The target was the magnesium and cobalt efflux protein CorC from Pseudomonadota, possibly a single domain of it.

Target sequence: MKLFDKKVWQEFFAAPINNRKDLFEVIKKAANSNVFDKDSLPLIEAVLQFGDMRAKDILLPRHEVDIIDLNNPIEDIIRLIIDTGHSRFPVIDGDVNDIVGIFHSKDIVGYIANPEEFDLRSLLRQPMFIPDMKPLDSLLYEMRVKHSHMAIVVDEFTNISGIVTLEMIVEQIVGEIDDEHDSIDGEHSIVELSNGVFRIKGHCGLEQFNNMSGLFWSDNKVESVGGFVAKKLGRIPQTNEKLLLEGCQVEIVNADSRKINTLVIHVVS

Starting minibinder: MPETREEIIREVIEIFDELSDLVDREAPPEEVEAVLRRRRPDNAKKRFAVFGLMMRSLPEENPYFREYLRVLYRVFFGDN

Predicted complex (target, then binder):
């Protein structure tokens, strides 16, 4: 697939582009003149729409954020890290509205190596605070300059509204691409990779899954494999999570806060 | 062989971070080109994501602003 037409880049190189405003005016003009092909246009529109987005539009709400409390026993903190698999955590000291730092989970190895000398507070990185109306362009720039991949979003009263990560920003671009290409490339919602191993899109119907796998998964209210797995778990699992469900090994290839997008199921004979 | 969404995002961020370091020190465009050719993803979605992030974040006061965009386009979407 060619994402950009030669005509677009001939105009791009001919135009006087001296700043970001000029760049996006050239791209917007090209999009309005239908110079981008059908496969590239949605991707270009995603990049253009990004400029109109604010932190509040993509944030992970506070009640969904896994937070380390320094007042919790270290054993509970370690279990949170293990169970969630997150690379970074906001850290509080009793007050949920007072983020005192960011903990990088890789630093927990210092506890394993020398528990008696471990001091979690001394390992914290400085948090970056942003207002919920901060434009994503400004946030992306600030993340790049400060080398920080996590921002704590606050409202006008300095209460924590949630977080935004660089991964979430990238998902705005990558997710739009994946959704558009999935529908364009035709429907292969389930593919057998090897004997008894299936790669499955979360929207795959249970009937189709049962026909291919030889299983008999069913639910009165759920019609998809992703929905079935989430319902049986009682939660949306994390990307890369491996679990046992209904006698099968299930690997979550891709999930977001609201649904399972792709999974691999190993059917045990 | 199938890449997860998380693996795609991780590689995009790694390339973006490496390019950001080059941009911040105002590296010559030929040095940026060498890194882009080494890091060039085979997957067009990754190349577009990196290009989009750079379009949104490249500092316009950088003396190589236009040249970096040209190199990025040529390596990621050109015939070479």
């Amino acid at each position: 697939m060619k994402l950009f037409d030669k005509k677009v880049w001939q105009e791009f190189f001919a135009a006087p582009i001296n700043n970001r405003k000029d760049l996006f005016e050239v791209i917007k003009k090209a999009a309005n003149s239908n110079v981008f092909d059908k496969d590239s246009l949605p991707l270009i529109e995603a990049v253009l729409q990004f400029g109109d987005m604010r932190a509040k539009d993509i944030l992970l709400p506070r009640h969904e954020v896994d937070i380390i409390d320094l007042n919790n026993p270290i054993e509970d903190i370690i279990r949170l890290i293990i169970d969630t698999g997150h690379s970074r955590f906001p850290v509080i000291d009793g007050d949920v509205n007072d983020i005192v730092g960011i903990f990088h989970s890789k630093d927990i190895v210092g506890y394993i190596a020398n528990p008696e000398e471990f001091d979690l507070r001394s390992l914290l990185r400085q948090p970056m605070f942003i207002p919920d109306m901060k434009p994503l362009d400004s946030l992306l720039y600030e993340m790049r300059v400060k080398h920080s991949h996590m921002a704590i979003v606050v409202d006008e009263f300095t209460n924590i509204s949630g977080i935004v990560t660089l991964e979430m920003i990238v998902e705005q671009i990558v997710g739009e691409i994946d959704d558009e290409h999935d529908s364009i490339d035709g429907e292969h919602s389930i593919v057998e990779l090897s004997n008894g191993v299936f790669r499955i899109k979360g929207h795959c119907g249970l009937e189709q899954f049962n026909n291919m796998s030889g299983l008999f998964w069913s639910d009165n209210k759920v019609e998809s494999v992703g929905g079935f797995v989430a319902k049986k778990l009682g939660r949306i699992p994390q990307t890369n999570e491996k679990l046992l469900l209904e006698g099968c090994q299930v690997e979550i290839v891709n999930a977001d806060s609201r649904k399972i997008n792709t999974l691999v199921i190993h059917v045990v004979s | 062989m199938p890449e997860t969404r998380e693996e795609i995002i991780r590689e995009v961020i790694e390339i973006f971070d490496e390019l950001s370091d080059l941009v911040d020190r105002e590296a010559p465009p030929e040095e940026v080109e060498a890194v882009l050719r080494r890091r060039r993803p085979d997957n067009a979605k990754k190349r577009f994501a990196v290009f989009g992030l750079m379009m949104r974040s490249l500092p316009e006061e950088n003396p190589y602003f236009r040249e970096y965009l040209r190199v990025l386009y040529r390596v990621f979407f050109g015939d070479n």

All structures and binding effects described here were inferred by computation, not observed in experiments.

The first variant, N62E, changed a binder loop residue that had no stable contact with the target. Predicted binding was essentially unchanged. The glutamate also found no steady partner, which probably explains the neutral result, and the starting design remained the running best.

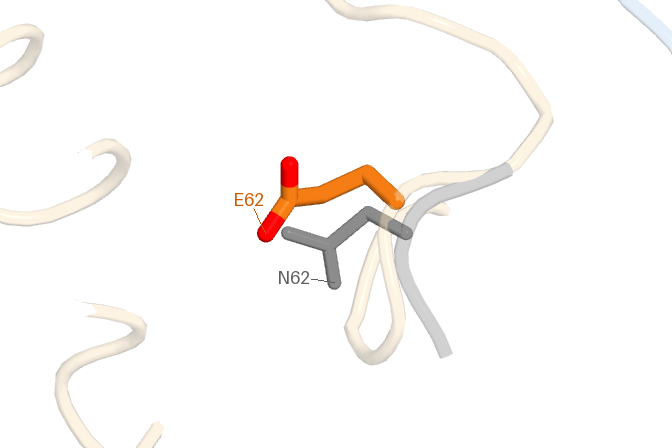
Close-up of N62E, with the old side chain in gray and the new one in orange; target residues, blue in these views, are too distant to appear here. Only one of the repeated predictions is pictured each time, with dashes for its possible hydrogen bonds; the description keeps to bonds found in a majority of the models.

T4I/S20E/R56T came next. Binder T4 had no lasting contact, S20 lay against target R144, and R56 in helix 3 touched target F24, V47 and F50 while forming a salt bridge with D137. The variant underperformed severely in silico and was dropped. I4 stayed unengaged and E20 still met R144, but T56 lost F24, V47 and the salt bridge. Threonine may be too short for this site, although its effect was not isolated.

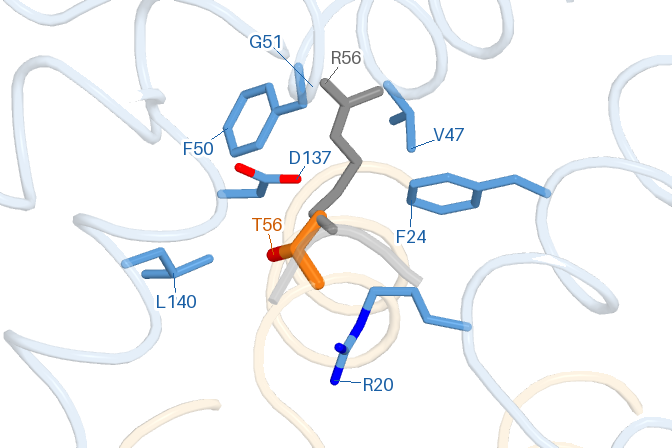
R56T beside target R20, F24, V47, F50 and D137.

In D17Y/S57Y/Y73L, the replaced residues had hydrogen-bonded to target H149 (D17), contacted L140 and R144 (S57), and rested on F4, W9 and F13 (Y73). The combination was predicted to impair binding and was not kept. Y17 retained its bond and added packing, Y57 traded L140 for Y141, and L73 traded F4 for F12. Crowding by two new tyrosines was possible, but no single change could be blamed.

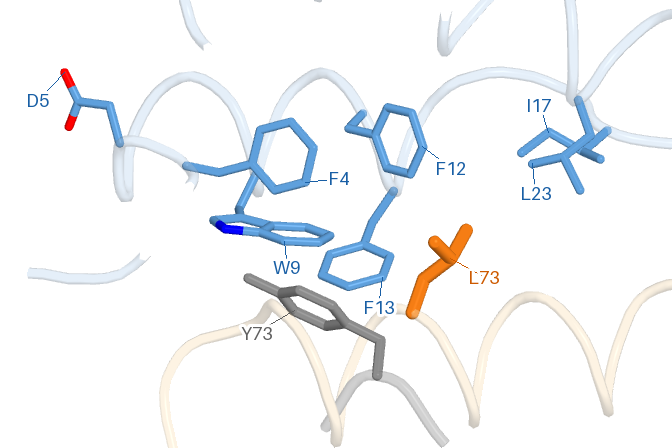
Y73L with target F4, W9, F12 and F13.

Y73F removed only the hydroxyl from the helix 4 ring that lay on target F4, W9 and F13. The variant performed on a par with the running best in silico and was not adopted. F73 kept F4 and W9, suggesting that the hydroxyl contributed little in this setting.

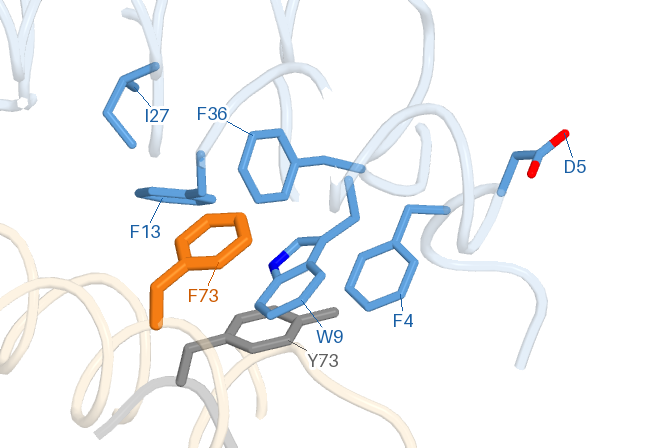
Y73F near target F4, W9 and F13.

E6R reversed the charge of a helix 1 residue with no persistent target contact. Predicted binding stayed about level, and the change was left behind. The arginine only grazed target T84 and G85, apparently too lightly to matter.

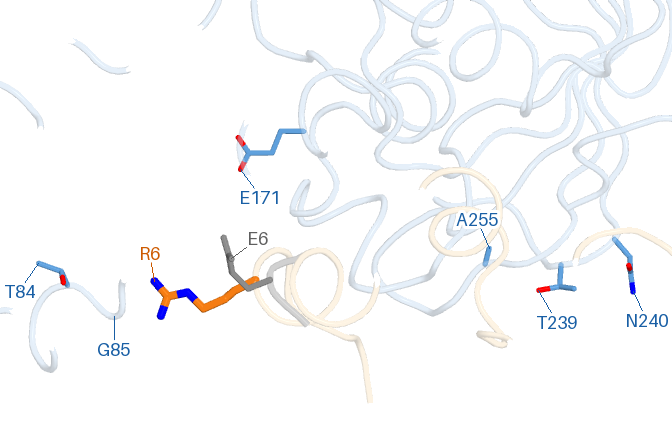
E6R with nearby target residues, including T84, G85 and E171.

K45R/R56Y/N62E altered two interface residues in helix 3 and the unengaged N62. K45 had lain along target I177, D178 and H181, pairing with D178, while R56 had touched F24, V47 and F50 and paired with D137. This variant outperformed the start in silico and became the running best. R45 hydrogen-bonded to target H181 and the backbone of V174 and E176. Y56 covered F24, V47, F50, G51 and D137 and bonded to the backbone of V47 and G51, whereas E62 merely brushed R144. Because N62E alone had been neutral, the gain probably involved position 45, position 56 or both.

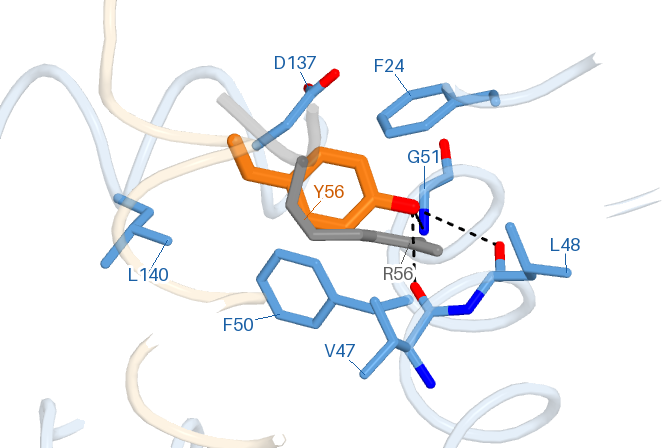
R56Y among target F24, V47, F50, G51 and D137.

On this new background, Y73Q replaced the ring lying on target F4, W9 and F13 with a polar amide. It was predicted to leave binding much the same and was not retained. Q73 touched only F13, so the tyrosine's other contacts appeared dispensable.

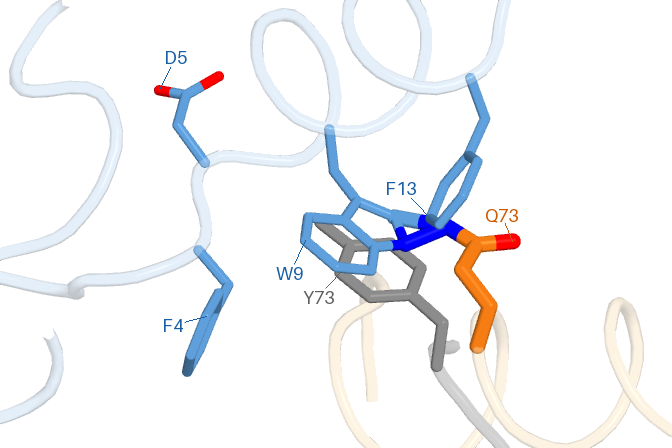
Y73Q alongside target F4, W9 and F13.

Y56E put an acid in place of the tyrosine spanning target F24, V47, F50, G51 and D137. Predicted binding was weaker, and Y56 stayed. The binder shifted its pose, and E56 kept only its packing on F50 and a backbone bond to R20. Its carboxylate lay near target D137, so charge repulsion probably compounded the loss of aromatic packing.

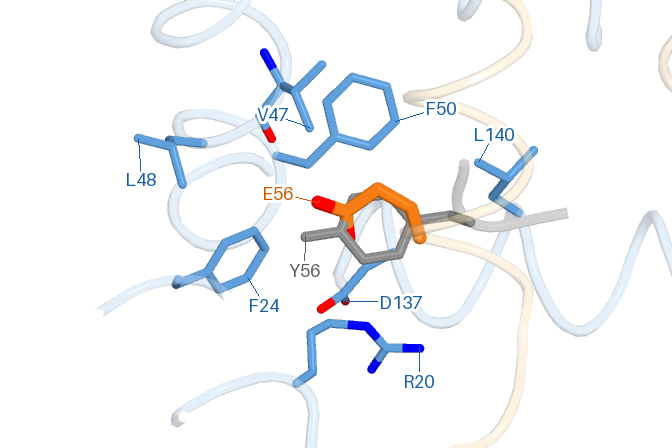
Y56E near target R20, F24, F50 and D137.

Y73F was then tested on the running best containing R45, Y56 and E62, where Y73 still contacted target F4, W9 and F13. Here it was predicted to improve binding and was carried forward. F73 now lay against F13, L23, V26 and I27, and binder F51 also reached I27. Without a hydroxyl, the ring may have settled more readily into this nonpolar patch. The earlier neutral result suggested that the benefit depended on the surrounding sequence.

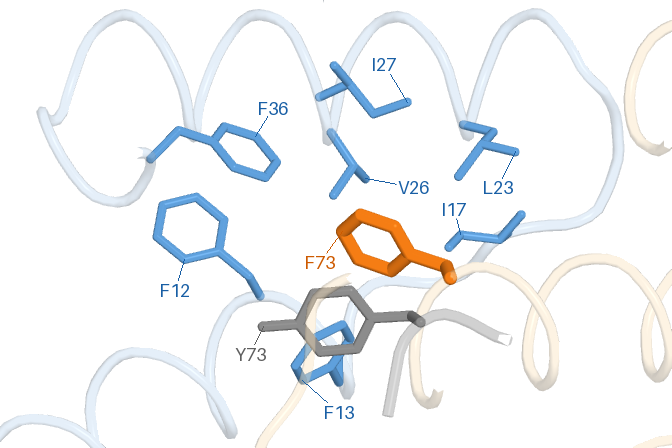
Y73F with target F13, L23, V26 and I27.

S57N enlarged a helix 3 serine that sat against target L140 and R144 and bonded to R144 through its backbone. Predicted binding was much weaker, and the serine was kept. N57 added a hydrogen bond to R144 but lost L140, while binder F16 lost R144 and D24 lost its bond to H147. The site may have little room for a larger side chain, consistent with the earlier variant containing Y57.

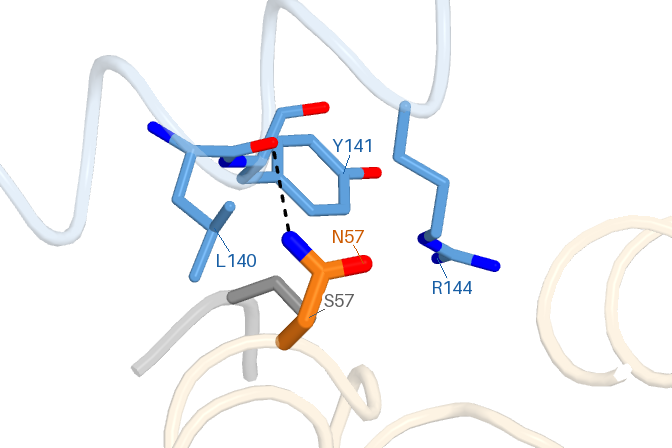
S57N beside target L140, Y141 and R144.

M55Q exchanged a methionine resting on target R20, L23 and F24 for a polar residue of similar length. It made no clear difference in silico, so M55 remained. Q55 preserved the packing on L23 and F24 and hydrogen-bonded to R20, perhaps offsetting the loss of hydrophobic character.

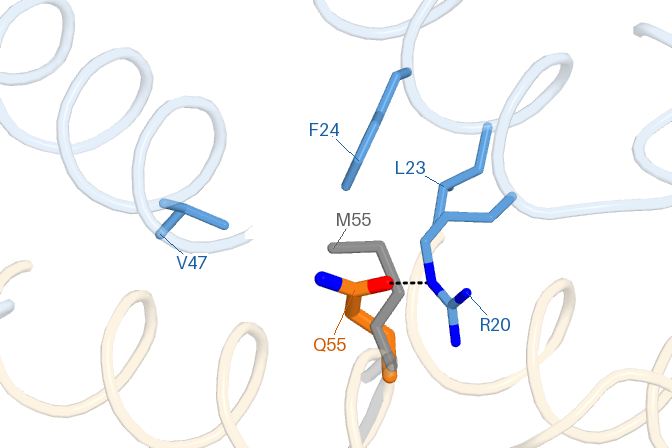
M55Q with target R20, L23, F24 and V47.

R66L replaced a helix 4 arginine that touched and hydrogen-bonded to target N18. Predicted binding was similar, and the running best stood. L66 lay against I17 and N18, apparently exchanging a polar contact for nonpolar contact of comparable value.

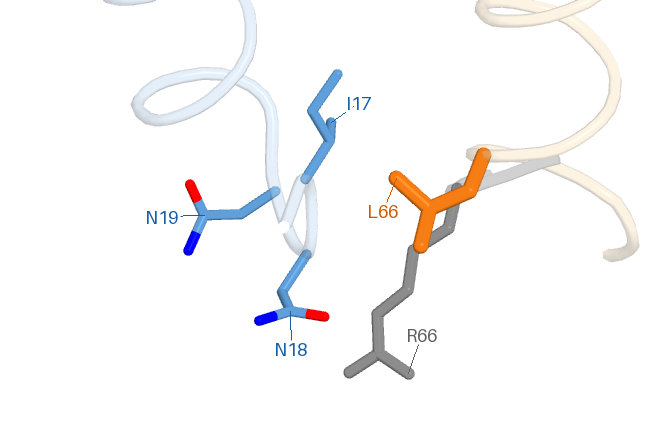
R66L next to target I17, N18 and N19.

L53F/F65Y/R66D changed residues that contacted target L140 and V170 (L53), N19 (F65) and N18 (R66). The variant underperformed in silico and was discarded. F53 additionally reached L166, I169 and I173, while Y65 and D66 bonded to the target backbone at R20 and I17, respectively. However, binder F73 lost L23, and E62 lost a salt bridge it had formed with R144. The added bulk may have disturbed the fit, but the contacts did not single out a cause.

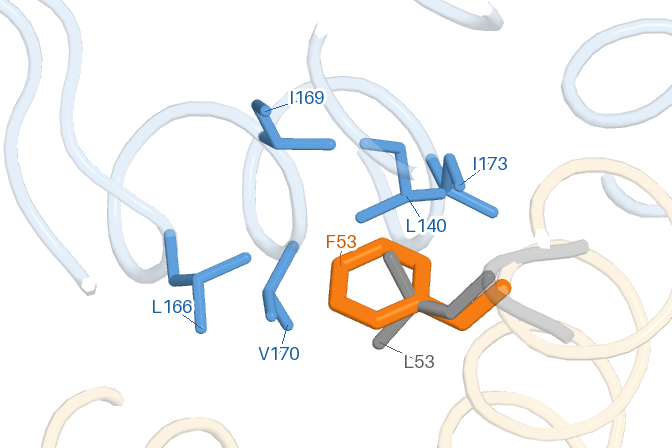
L53F among target L140, L166, I169, V170 and I173.

R5L/R45D/Y56F removed two arginines, both then paired with target D178, with R5 also touching E171 and R45 touching L43. It also removed the hydroxyl of Y56, a residue bonded to the backbone of target V47, L48 and G51. The changes were predicted to impair binding greatly and were rejected. L5 lay on E171 and V174, D45 kept L43, and F56 preserved the ring's packing, but the salt bridges and those hydrogen bonds were gone. Either loss could have contributed, as could the introduction of an acid near the target's acidic stretch.

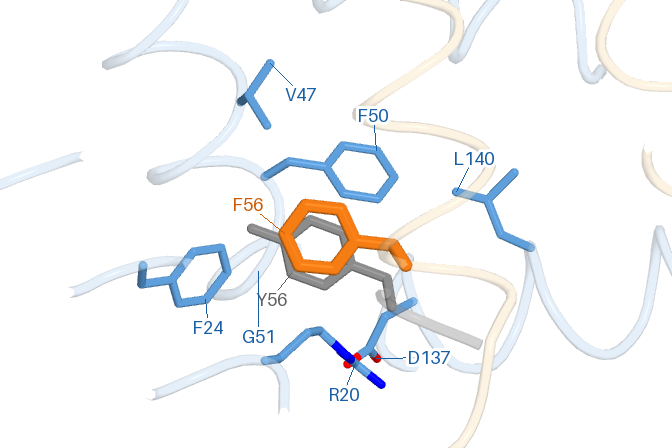
Y56F surrounded by target R20, F24, V47, F50, G51 and D137.

D24N neutralized a helix 1 aspartate that formed a salt bridge with target R144 and a hydrogen bond with H147. Predicted binding was stronger, and the change was kept. N24 still bonded to H147, packed against R144, and bonded to both its side chain and its backbone. An amide can donate as well as accept hydrogen bonds, which may have outweighed the lost charge pair.

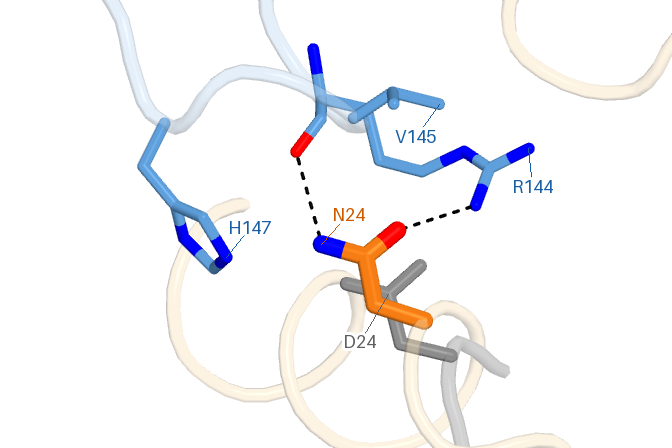
D24N with target R144, V145 and H147.

The best design overall thus carried D24N/K45R/R56Y/N62E/Y73F. Its predicted binding was far stronger than that of the start, and its interface was modelled with confidence.

Final sequence: MPETREEIIREVIEIFDELSDLVNREAPPEEVEAVLRRRRPDNARKRFAVFGLMMYSLPEEEPYFREYLRVLFRVFFGDN

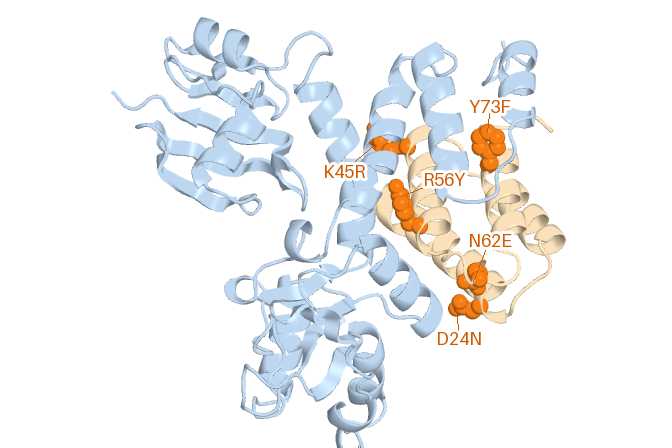
The final complex, with the target in pale blue, the binder in pale orange and the side chains that differ from the start as orange spheres.

Taken together, the predictions favored a hydrophobic interface with well-placed hydrogen bonds. Binder I9, V12, I13, F16 and L53 covered the target surface around L140, L166 and V170, while F48, F51, F73 and F77 covered that around W9, L23, I27, I44 and V47. Most of these were never varied, so their importance was inferred from contacts alone. Among the tested positions, the predictions favored a small serine at 57, asparagine at 24 facing target R144 and H147, and phenylalanine at 73 once R45, Y56 and E62 were present. At 56 they favored tyrosine, which could both pack and bond to the target backbone. Arginines at 5 and 45 plausibly suited the acidic region around target E171 and D178, although neither was tested alone. Positions 6, 55, 62 and 66 tolerated the single changes tried. The predictions argued against an acid at 56, near target D137, against enlarging residue 57, and against assuming that added contacts would compensate for a disturbed fit.